# Reshaping a nanobody against a bacterial plasmid stabilization protein

We start with a nanobody of 119 residues that sits with all three of its binding loops, the CDRs, against a bacterial plasmid stabilization system protein.

Here is the target: MYAIVVHRRAARYLRKLPQDQQVKIKHVLAQMKNGPLGLSGIKSMVGDWAGYRRIRVGNVRIIFWIDELKNVVYVDHIGPRGDVYKDKT

And here is the starting binder: EVQLVESGGGLVQAGGSLRLSCAASGFTFSDYMMGWYRQAPGKQRVVVASIRPFGGTNYPDSVKGRFTISRDNAKNTVYLQMNSLKPEDTAVYYCAKFVFSDEGDFFHWGQGTQVTVSS

Structure prediction before any mutation:
């Protein structure tokens, strides 16, 4: 069984979402505890982002990586699809 | 304003070591994956190390075992320890901040520091 560690910025974003969306995302994170690679819809990121994986839940992207030695899923980013980052320059 | 300032480059003999530093400002450093890239004359800029917010690292085979990336979130600084240097490591080394975006993930770059390895 995996521990789920959510970065503080990702957790803050999640808390600001509508409650029904929060429930959907929390459900996906809970499923990761039983083996994150068993979920459908996971894509591996490539190139400069290698080692990360992503999954989309509605209009939200979850970006994570897995430490198999510690059995931990690190969720580094939860964010909207599109251009909401202020520092995209 | 995002700023990345590299230091620690210089001239070193083959087999030697250097430690690069990158001082970061203008953003919450601990939130972002950081990396080191290098660019030799006439070649593309390529990744040589990356480090995630929770400490996971990645290296291409060409430097694995010789280069070590680390970060100090209290000092807003990322480091590259380079050991067993070869003339092929000669390049300008750049610090990078990685940014996730659905429309194209992108980077902020430093100005670079020259590393020259003599035979």
């Amino acid at each position: 069984m995996y521990a789920i560690v959510v970065h503080r910025r990702a957790a803050r974003y999640l808390r600001k979402l509508p409650q029904d969306q929060q429930v959907k995302i929390k459900h996906v994170l809970a499923q990761m505890k039983n083996g994150p690679l068993g979920l459908s819809g996971i894509k591996s990121m490539v190139g400069d982002w290698a080692g990360y994986r992503r999954i989309r839940v509605g209009n939200v992207r979850i970006i994570f990586w897995i430490d198999e030695l510690k059995n931990v899923v690190y969720v580094d980013h939860i964010g909207p699809r599109g251009d909401v980052y202020k520092d995209k320059t | 304003e995002v700023q990345l300032v590299e230091s620690g480059g210089g001239l070193v003999q083959a087999g030697g070591s250097l430690r690069l530093s990158c001082a970061a400002s203008g953003f919450t450093f601990s939130d972002y994956m950081m990396g080191w890239y290098r660019q030799a004359p006439g070649k593309q800029r390529v990744v040589v190390a990356s480090i995630r917010p929770f400490g996971g690292t990645n290296y291409p085979d060409s430097v694995k075992g010789r280069f070590t990336i680390s970060r100090d979130n209290a000092k807003n600084t990322v480091y590259l320890q380079m050991n067993s240097l070869k003339p092929e490591d000669t390049a300008v080394y750049y610090c990078a901040k990685f940014v996730f975006s659905d429309e194209g993930d992108f980077f902020h770059w430093g100005q670079g520091t020259q590393v020259t390895v003599s035979s």

Residues are numbered sequentially along each chain, not by an antibody scheme. In CDR1, Asp31 forms a salt bridge with target Arg8. In CDR2, Arg52 lies against target Tyr52 and Trp65, while Phe54 covers target Val5, His7 and Tyr74. CDR3 gathers Phe98, Phe100 and Phe107 around target Asp48 and Trp49, and its Asp102 and Asp105 pair with target Arg61.

All structures and binding effects here are computed, and none has been tested by experiment. Each mutant is made from, and compared with, the current lead, meaning the best binder design so far.

## Aspartate 31 to tryptophan

Changing aspartate 31 to tryptophan is predicted to destabilize the complex. Asp31 rests against target His7 and Arg9 while pairing with target Arg8, whereas the mutant cannot be placed reliably. A bulky, neutral ring is probably a poor substitute for an acid beside these arginines.

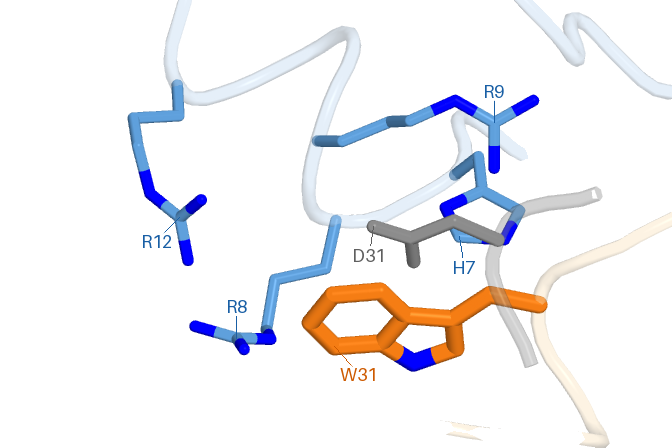
Aspartate 31 to tryptophan, with the old side chain gray, the new one orange, and target His7, Arg8, Arg9 and Arg12 blue. Here and below, any dashes link polar atoms that lie close in one sampled model; the text goes by what most predictions agree on, which may be fewer bonds.

## Proline 53 to alanine, phenylalanine 106 to arginine

With proline 53 to alanine and phenylalanine 106 to arginine, predicted affinity is essentially unchanged. Ala53 only grazes target His7 and Asp76, where proline sits closer. Arg106 gives up the contact with target Lys88 and just brushes target Trp49. The old contacts may matter little, or the effects may cancel. We keep the starting design.

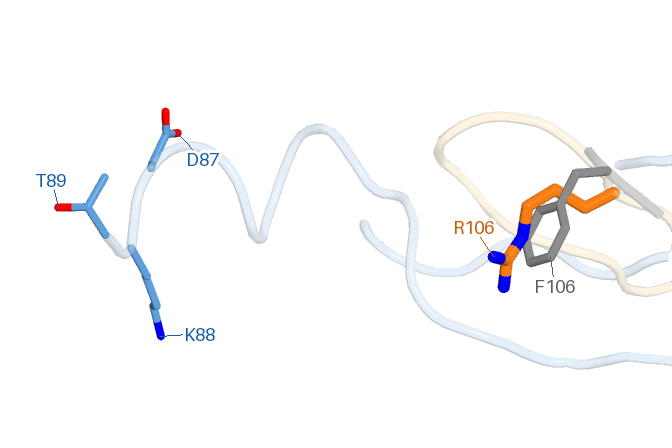
Phenylalanine 106 to arginine, with target Asp87, Lys88 and Thr89.

## Arginine 52 to lysine, serine 101 to glycine

Now take arginine 52 to lysine with serine 101 to glycine: predicted affinity rises sharply. Lys52 stays against target Tyr52 and Trp65, but loses arginine's contact with target Gly51 and its hydrogen bond to the backbone of target Ala50. Position 101 is peripheral before and after.

The contacts alone do not explain the gain. A slimmer cation may fit more easily, or glycine may relax the loop. Both substitutions go into the current lead.

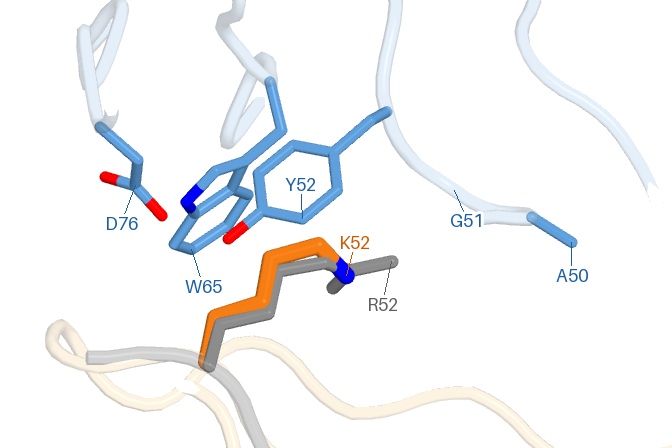
Arginine 52 to lysine, with target Ala50, Gly51, Tyr52 and Trp65.

## Lysine 52 to histidine, glycine 56 to lysine

Together, lysine 52 to histidine and glycine 56 to lysine are predicted to destabilize the complex greatly. In the current lead, Lys52 lies along target Tyr52 and Trp65, and Gly56 skims that tryptophan. The mutant has no dependable placement. Histidine may lack lysine's reach, or a side chain at 56 may crowd the site.

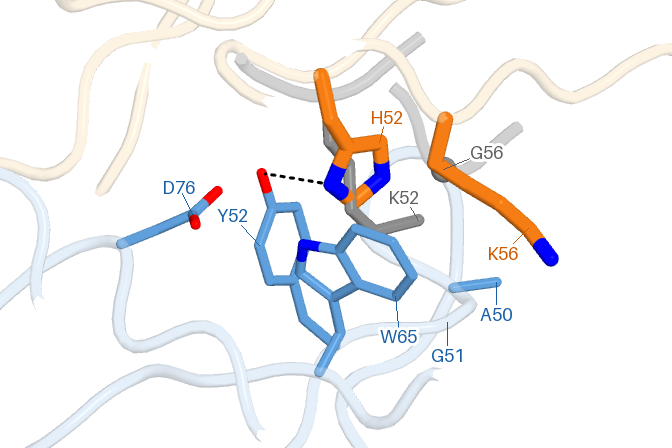
Lysine 52 to histidine and glycine 56 to lysine, with target Tyr52 and Trp65.

## Lysine 52 to phenylalanine, phenylalanine 54 to glycine

For lysine 52 to phenylalanine plus phenylalanine 54 to glycine, predicted affinity falls steeply. The modeled arrangement is too uncertain to give new contacts. Chemically, glycine removes the ring covering target Val5, His7 and Tyr74, while position 52 loses charge and flexibility. Either could be costly.

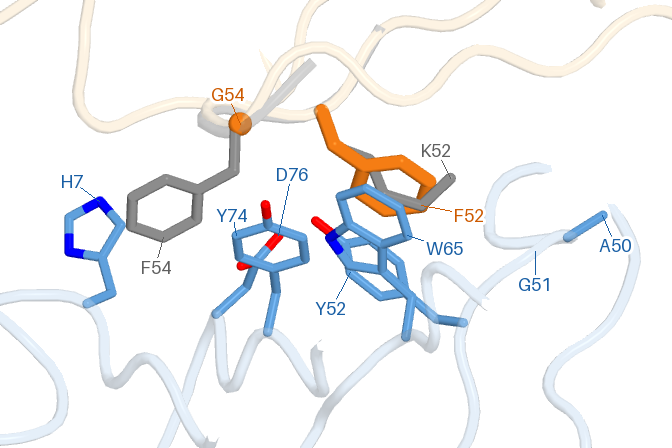
Lysine 52 to phenylalanine and phenylalanine 54 to glycine, overlaid on the earlier pose, with target His7, Tyr52, Trp65 and Tyr74.

## Aspartate 31 to serine, phenylalanine 54 to valine

This mutant carries aspartate 31 to serine and phenylalanine 54 to valine, and its predicted affinity falls a long way. No convincing bound structure emerges. Serine cannot replace the salt bridge to target Arg8, and valine is probably too short to span target Val5, His7 and Tyr74.

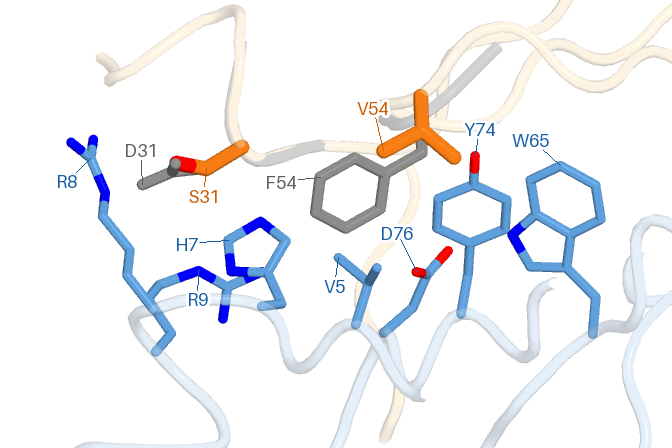
Aspartate 31 to serine and phenylalanine 54 to valine, overlaid on the earlier pose, with target Val5, His7, Arg8 and Tyr74.

## Aspartate 31 to leucine

On its own, aspartate 31 to leucine is predicted to destabilize the complex severely. In the current lead, Asp31 has a backbone hydrogen bond with target His7 as well as its salt bridge to target Arg8. With leucine, the binder's placement is unresolved. Leucine is much nearer aspartate's size than tryptophan is, so lost charge seems the likelier problem for both.

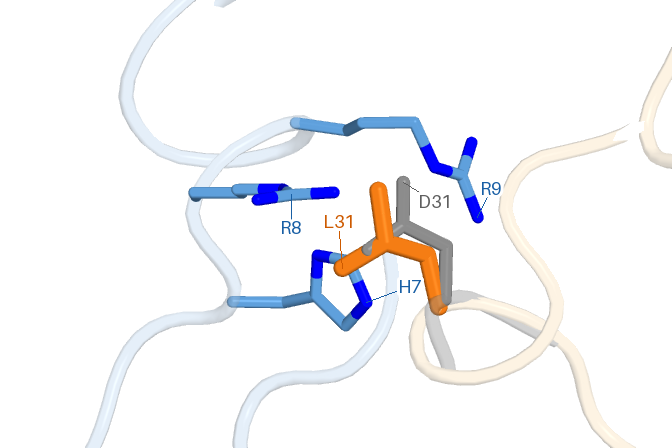
Aspartate 31 to leucine, overlaid on the earlier pose, with target His7, Arg8 and Arg9.

## Lysine 52 to tyrosine

When we change lysine 52 to tyrosine, predicted affinity falls sharply. A ring might seem a natural partner for target Tyr52 and Trp65, yet the mutant finds no well-defined seat. This single substitution suggests that those aromatics prefer a flexible, positively charged chain lying across them.

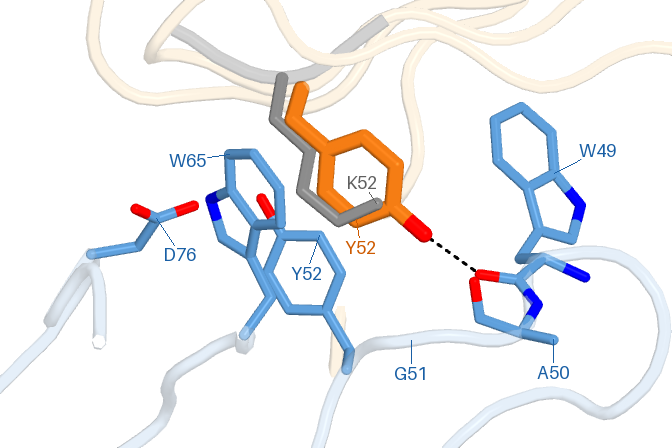
Lysine 52 to tyrosine, with target Tyr52, Trp65 and Asp76.

## Phenylalanine 98 to leucine

Changing phenylalanine 98 to leucine is predicted to stabilize the complex. Phe98 touches target Asp48 and Trp49, while Leu98 here keeps only the tryptophan. A smaller hydrophobic side chain may nestle against that ring more comfortably, so fit can matter more than extent of contact. Leu98 joins the current lead.

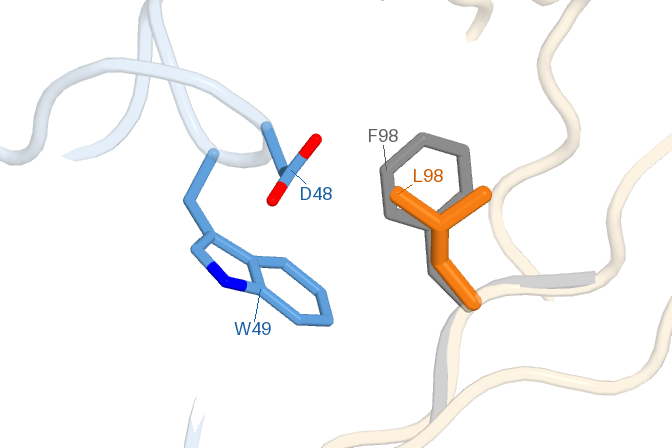
Phenylalanine 98 to leucine, with target Asp48 and Trp49.

## Phenylalanine 54 to leucine, glycine 56 to phenylalanine

Combining phenylalanine 54 to leucine with glycine 56 to phenylalanine brings a large fall in predicted affinity. Leu54 keeps target Tyr74 but loses target Val5 and His7, and binder Tyr32 no longer leans on target Arg9. Phe56 does settle against target Trp65, but that apparently fails to compensate.

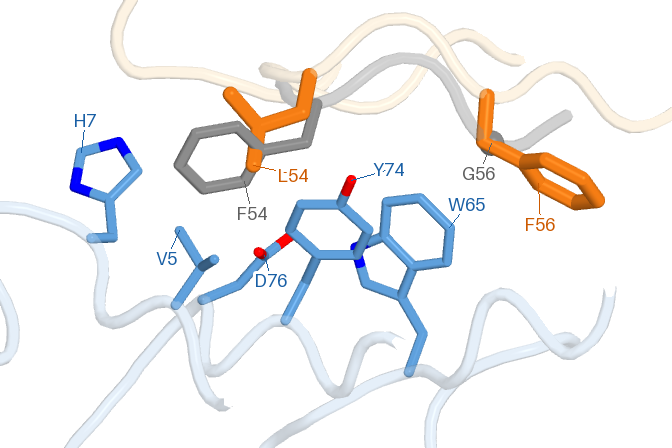
Phenylalanine 54 to leucine and glycine 56 to phenylalanine, with target Val5, His7, Trp65 and Tyr74.

## Phenylalanine 106 to tyrosine, phenylalanine 107 to leucine

With phenylalanine 106 to tyrosine and phenylalanine 107 to leucine, predicted affinity rises. Position 106 still only brushes target Trp49, and 107 still rests on target Asp48 and Trp49, while binder Met33 loses touch with that tryptophan. These contacts offer no clear explanation, although leucine may ease crowding. We carry both substitutions forward.

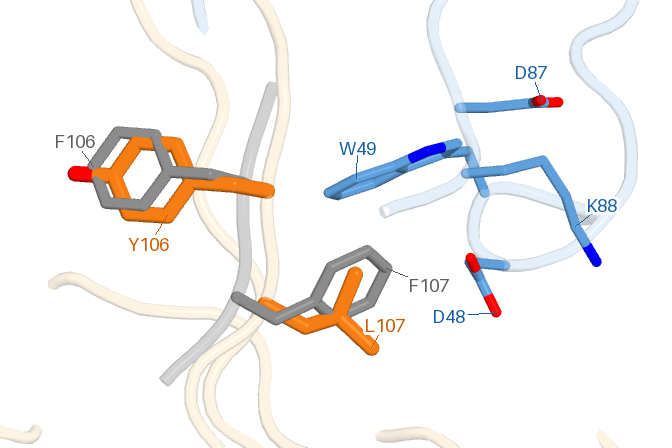
Phenylalanine 106 to tyrosine and phenylalanine 107 to leucine, with target Asp48, Trp49, Asp87 and Lys88.

## Proline 53 to arginine, leucine 107 to asparagine

Pairing proline 53 to arginine with leucine 107 to asparagine is predicted to destabilize the complex strongly. Arg53 keeps target His7 and gains a salt bridge to target Asp76. But the binder moves: Asn107 leaves target Asp48 and Trp49, Phe54 slips off target Val5 and His7, and Asp31 loses target Arg9. The new ion pair seems not to repay the lost packing.

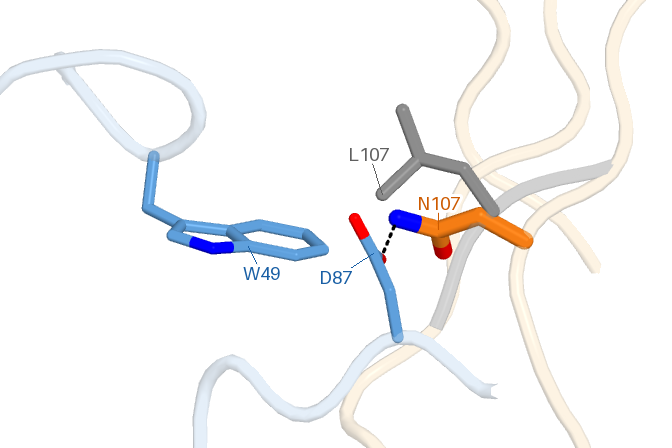
Leucine 107 to asparagine, with the old binder overlaid on the new pose beside target Trp49 and Asp87.

## Lysine 52 to tryptophan, aspartate 102 to leucine

Here we have lysine 52 to tryptophan and aspartate 102 to leucine, and predicted affinity falls heavily. In the current lead, Lys52 meets target Tyr52 and Trp65, and Asp102 now lies against target Pro80. The mutant's contacts cannot be trusted. The result echoes the other rings at 52, though Leu102 may contribute.

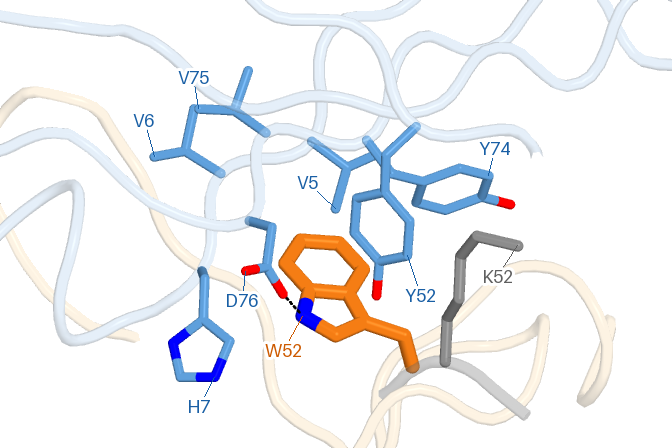
Lysine 52 to tryptophan, with target His7, Tyr52, Tyr74 and Asp76.

## Phenylalanine 54 to tyrosine, leucine 98 to phenylalanine

After phenylalanine 54 to tyrosine and leucine 98 to phenylalanine, predicted affinity falls. Tyr54 retains target Val5, His7 and Tyr74. Either residue at 98 now reaches target Asp48 and Trp49, and binder Met33 regains that tryptophan. The contacts reveal no loss, but undoing the earlier substitution at 98 is a plausible cause, leaving tyrosine's own effect unknown.

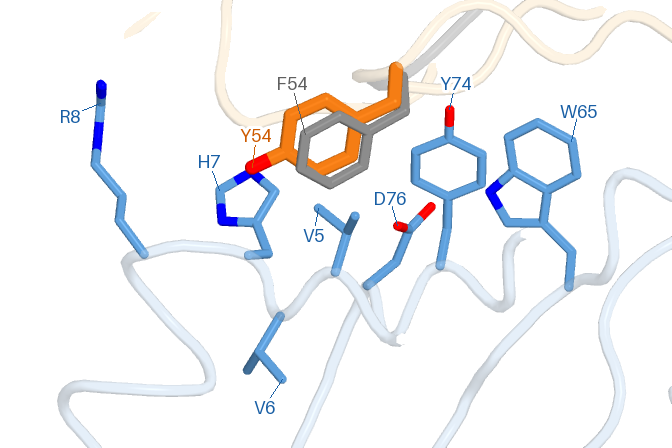
Phenylalanine 54 to tyrosine, with target Val5, His7 and Tyr74.

## Aspartate 31 to tyrosine, phenylalanine 54 to isoleucine

Aspartate 31 to tyrosine, alongside phenylalanine 54 to isoleucine, is predicted to destabilize the complex greatly. Where this mutant sits is unclear. It lacks both the acid facing target Arg8 and the flat ring over target Val5, His7 and Tyr74, and either absence could explain the result.

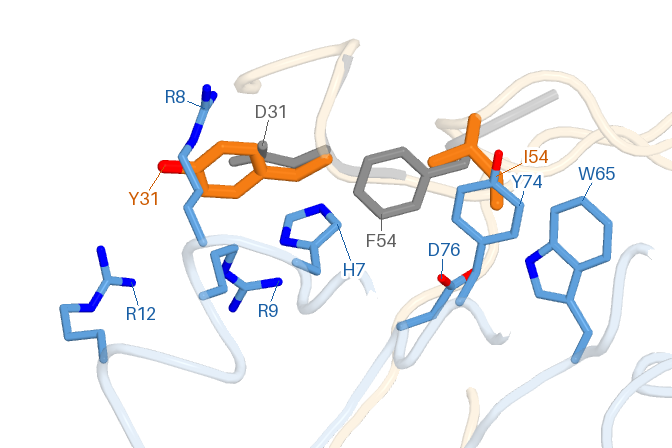
Aspartate 31 to tyrosine and phenylalanine 54 to isoleucine, overlaid on the earlier pose, with target His7, Arg8, Arg9 and Tyr74.

## Aspartate 105 to phenylalanine, leucine 107 to alanine

Change aspartate 105 to phenylalanine and leucine 107 to alanine, and predicted affinity falls steeply. Asp105 touches target Trp49 and pairs with target Arg61, whereas Phe105 meets target Tyr52 instead. Ala107 makes no lasting contact.

The binder repositions and picks up contacts, including a hydrogen bond from Lys52 to the backbone of target Ala50. However, its framework Tyr37 lets go of target Asp48, and Asp31 loses its hydrogen bond with target His7. The losses appear to dominate.

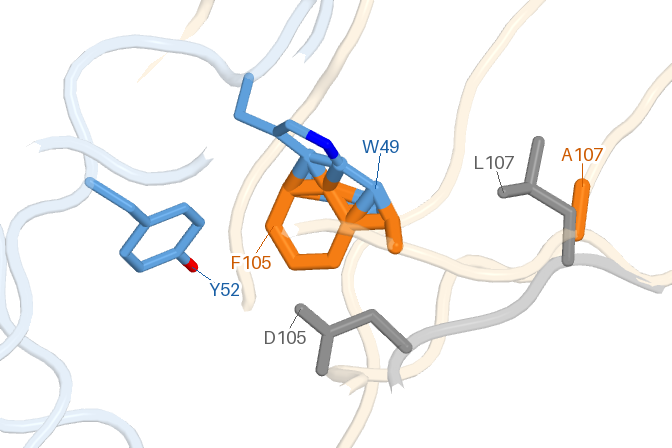
Aspartate 105 to phenylalanine and leucine 107 to alanine, with the old binder overlaid on the new pose beside target Trp49 and Tyr52.

## Leucine 98 to tyrosine, aspartate 105 to tyrosine

Leucine 98 to tyrosine and aspartate 105 to tyrosine are jointly predicted to destabilize the complex severely. Both original residues touch target Trp49, and the mutant yields no reliable arrangement. The added rings may overcrowd that tryptophan, and tyrosine offers no negative charge to target Arg61.

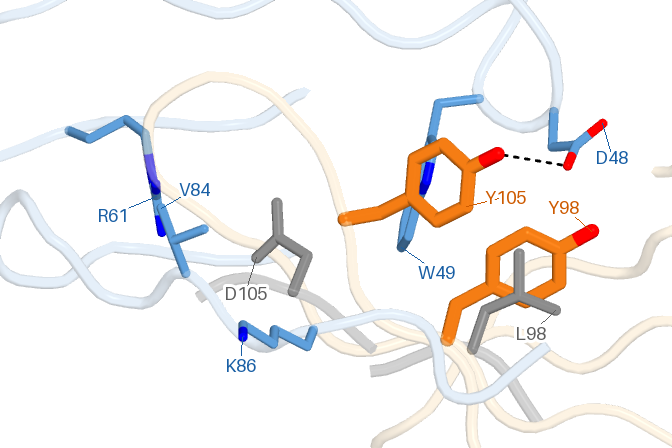
Leucine 98 to tyrosine and aspartate 105 to tyrosine, with target Asp48, Trp49 and Arg61.

## Aspartate 102 to lysine, aspartate 105 to threonine

With aspartate 102 to lysine and aspartate 105 to threonine, predicted affinity falls sharply. The binder settles differently, with Lys102 leaving target Pro80 for target Gly82, Asp83 and Val84, and forming a backbone-to-backbone hydrogen bond with that aspartate. Thr105 hydrogen bonds to target Trp49. Yet the salt bridge to target Arg61 is gone, and Leu107 loses target Asp48. Removing the loop's acids near that arginine probably costs more than the new bonds return.

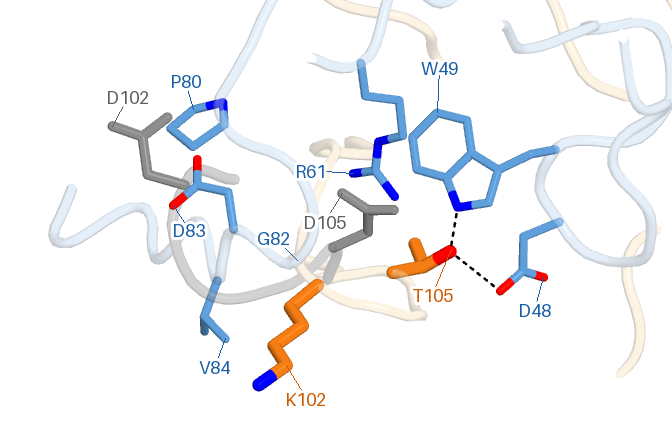
Aspartate 102 to lysine and aspartate 105 to threonine, with target Trp49, Arg61, Pro80 and Asp83.

## What this target wants from a binder

The best design overall combines arginine 52 to lysine, phenylalanine 98 to leucine, serine 101 to glycine, phenylalanine 106 to tyrosine and phenylalanine 107 to leucine. Its predicted affinity is far above that of the start, and its interface is modeled with confidence.

Here is its sequence: EVQLVESGGGLVQAGGSLRLSCAASGFTFSDYMMGWYRQAPGKQRVVVASIKPFGGTNYPDSVKGRFTISRDNAKNTVYLQMNSLKPEDTAVYYCAKLVFGDEGDYLHWGQGTQVTVSS

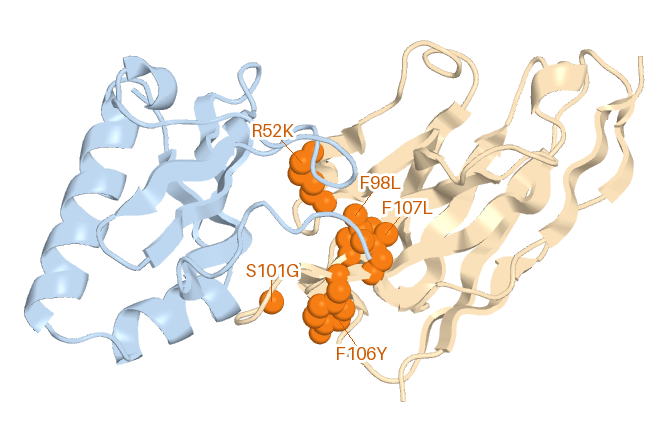
The whole final complex, with the target pale blue, the binder pale orange, and side chains that differ from the start as orange spheres.

The predictions favor acids at binder positions 31 and 105, facing target Arg8 and Arg61. They favor a flexible cation at 52, lysine in the best design, across target Tyr52 and Trp65, and phenylalanine at 54 over target Val5, His7 and Tyr74. Around target Asp48 and Trp49, they favor medium-sized hydrophobic side chains, with leucine at 98 and 107. The evidence is most direct for 31, 52 and 98, since the others change only in pairs.

Unvaried binder residues complete the modeled interface. Tyr32 and Tyr37 hydrogen bond to target Arg9 and Asp48, respectively, and Phe100 sits among target Trp49, Tyr52, Ile63 and His77.

The predictions argue against removing the acids at 31 and 105, putting a ring at 52, losing the ring at 54, or making 107 tiny or polar. They also discourage buying a new salt bridge or hydrogen bond at the price of the contacts that already seat the binder.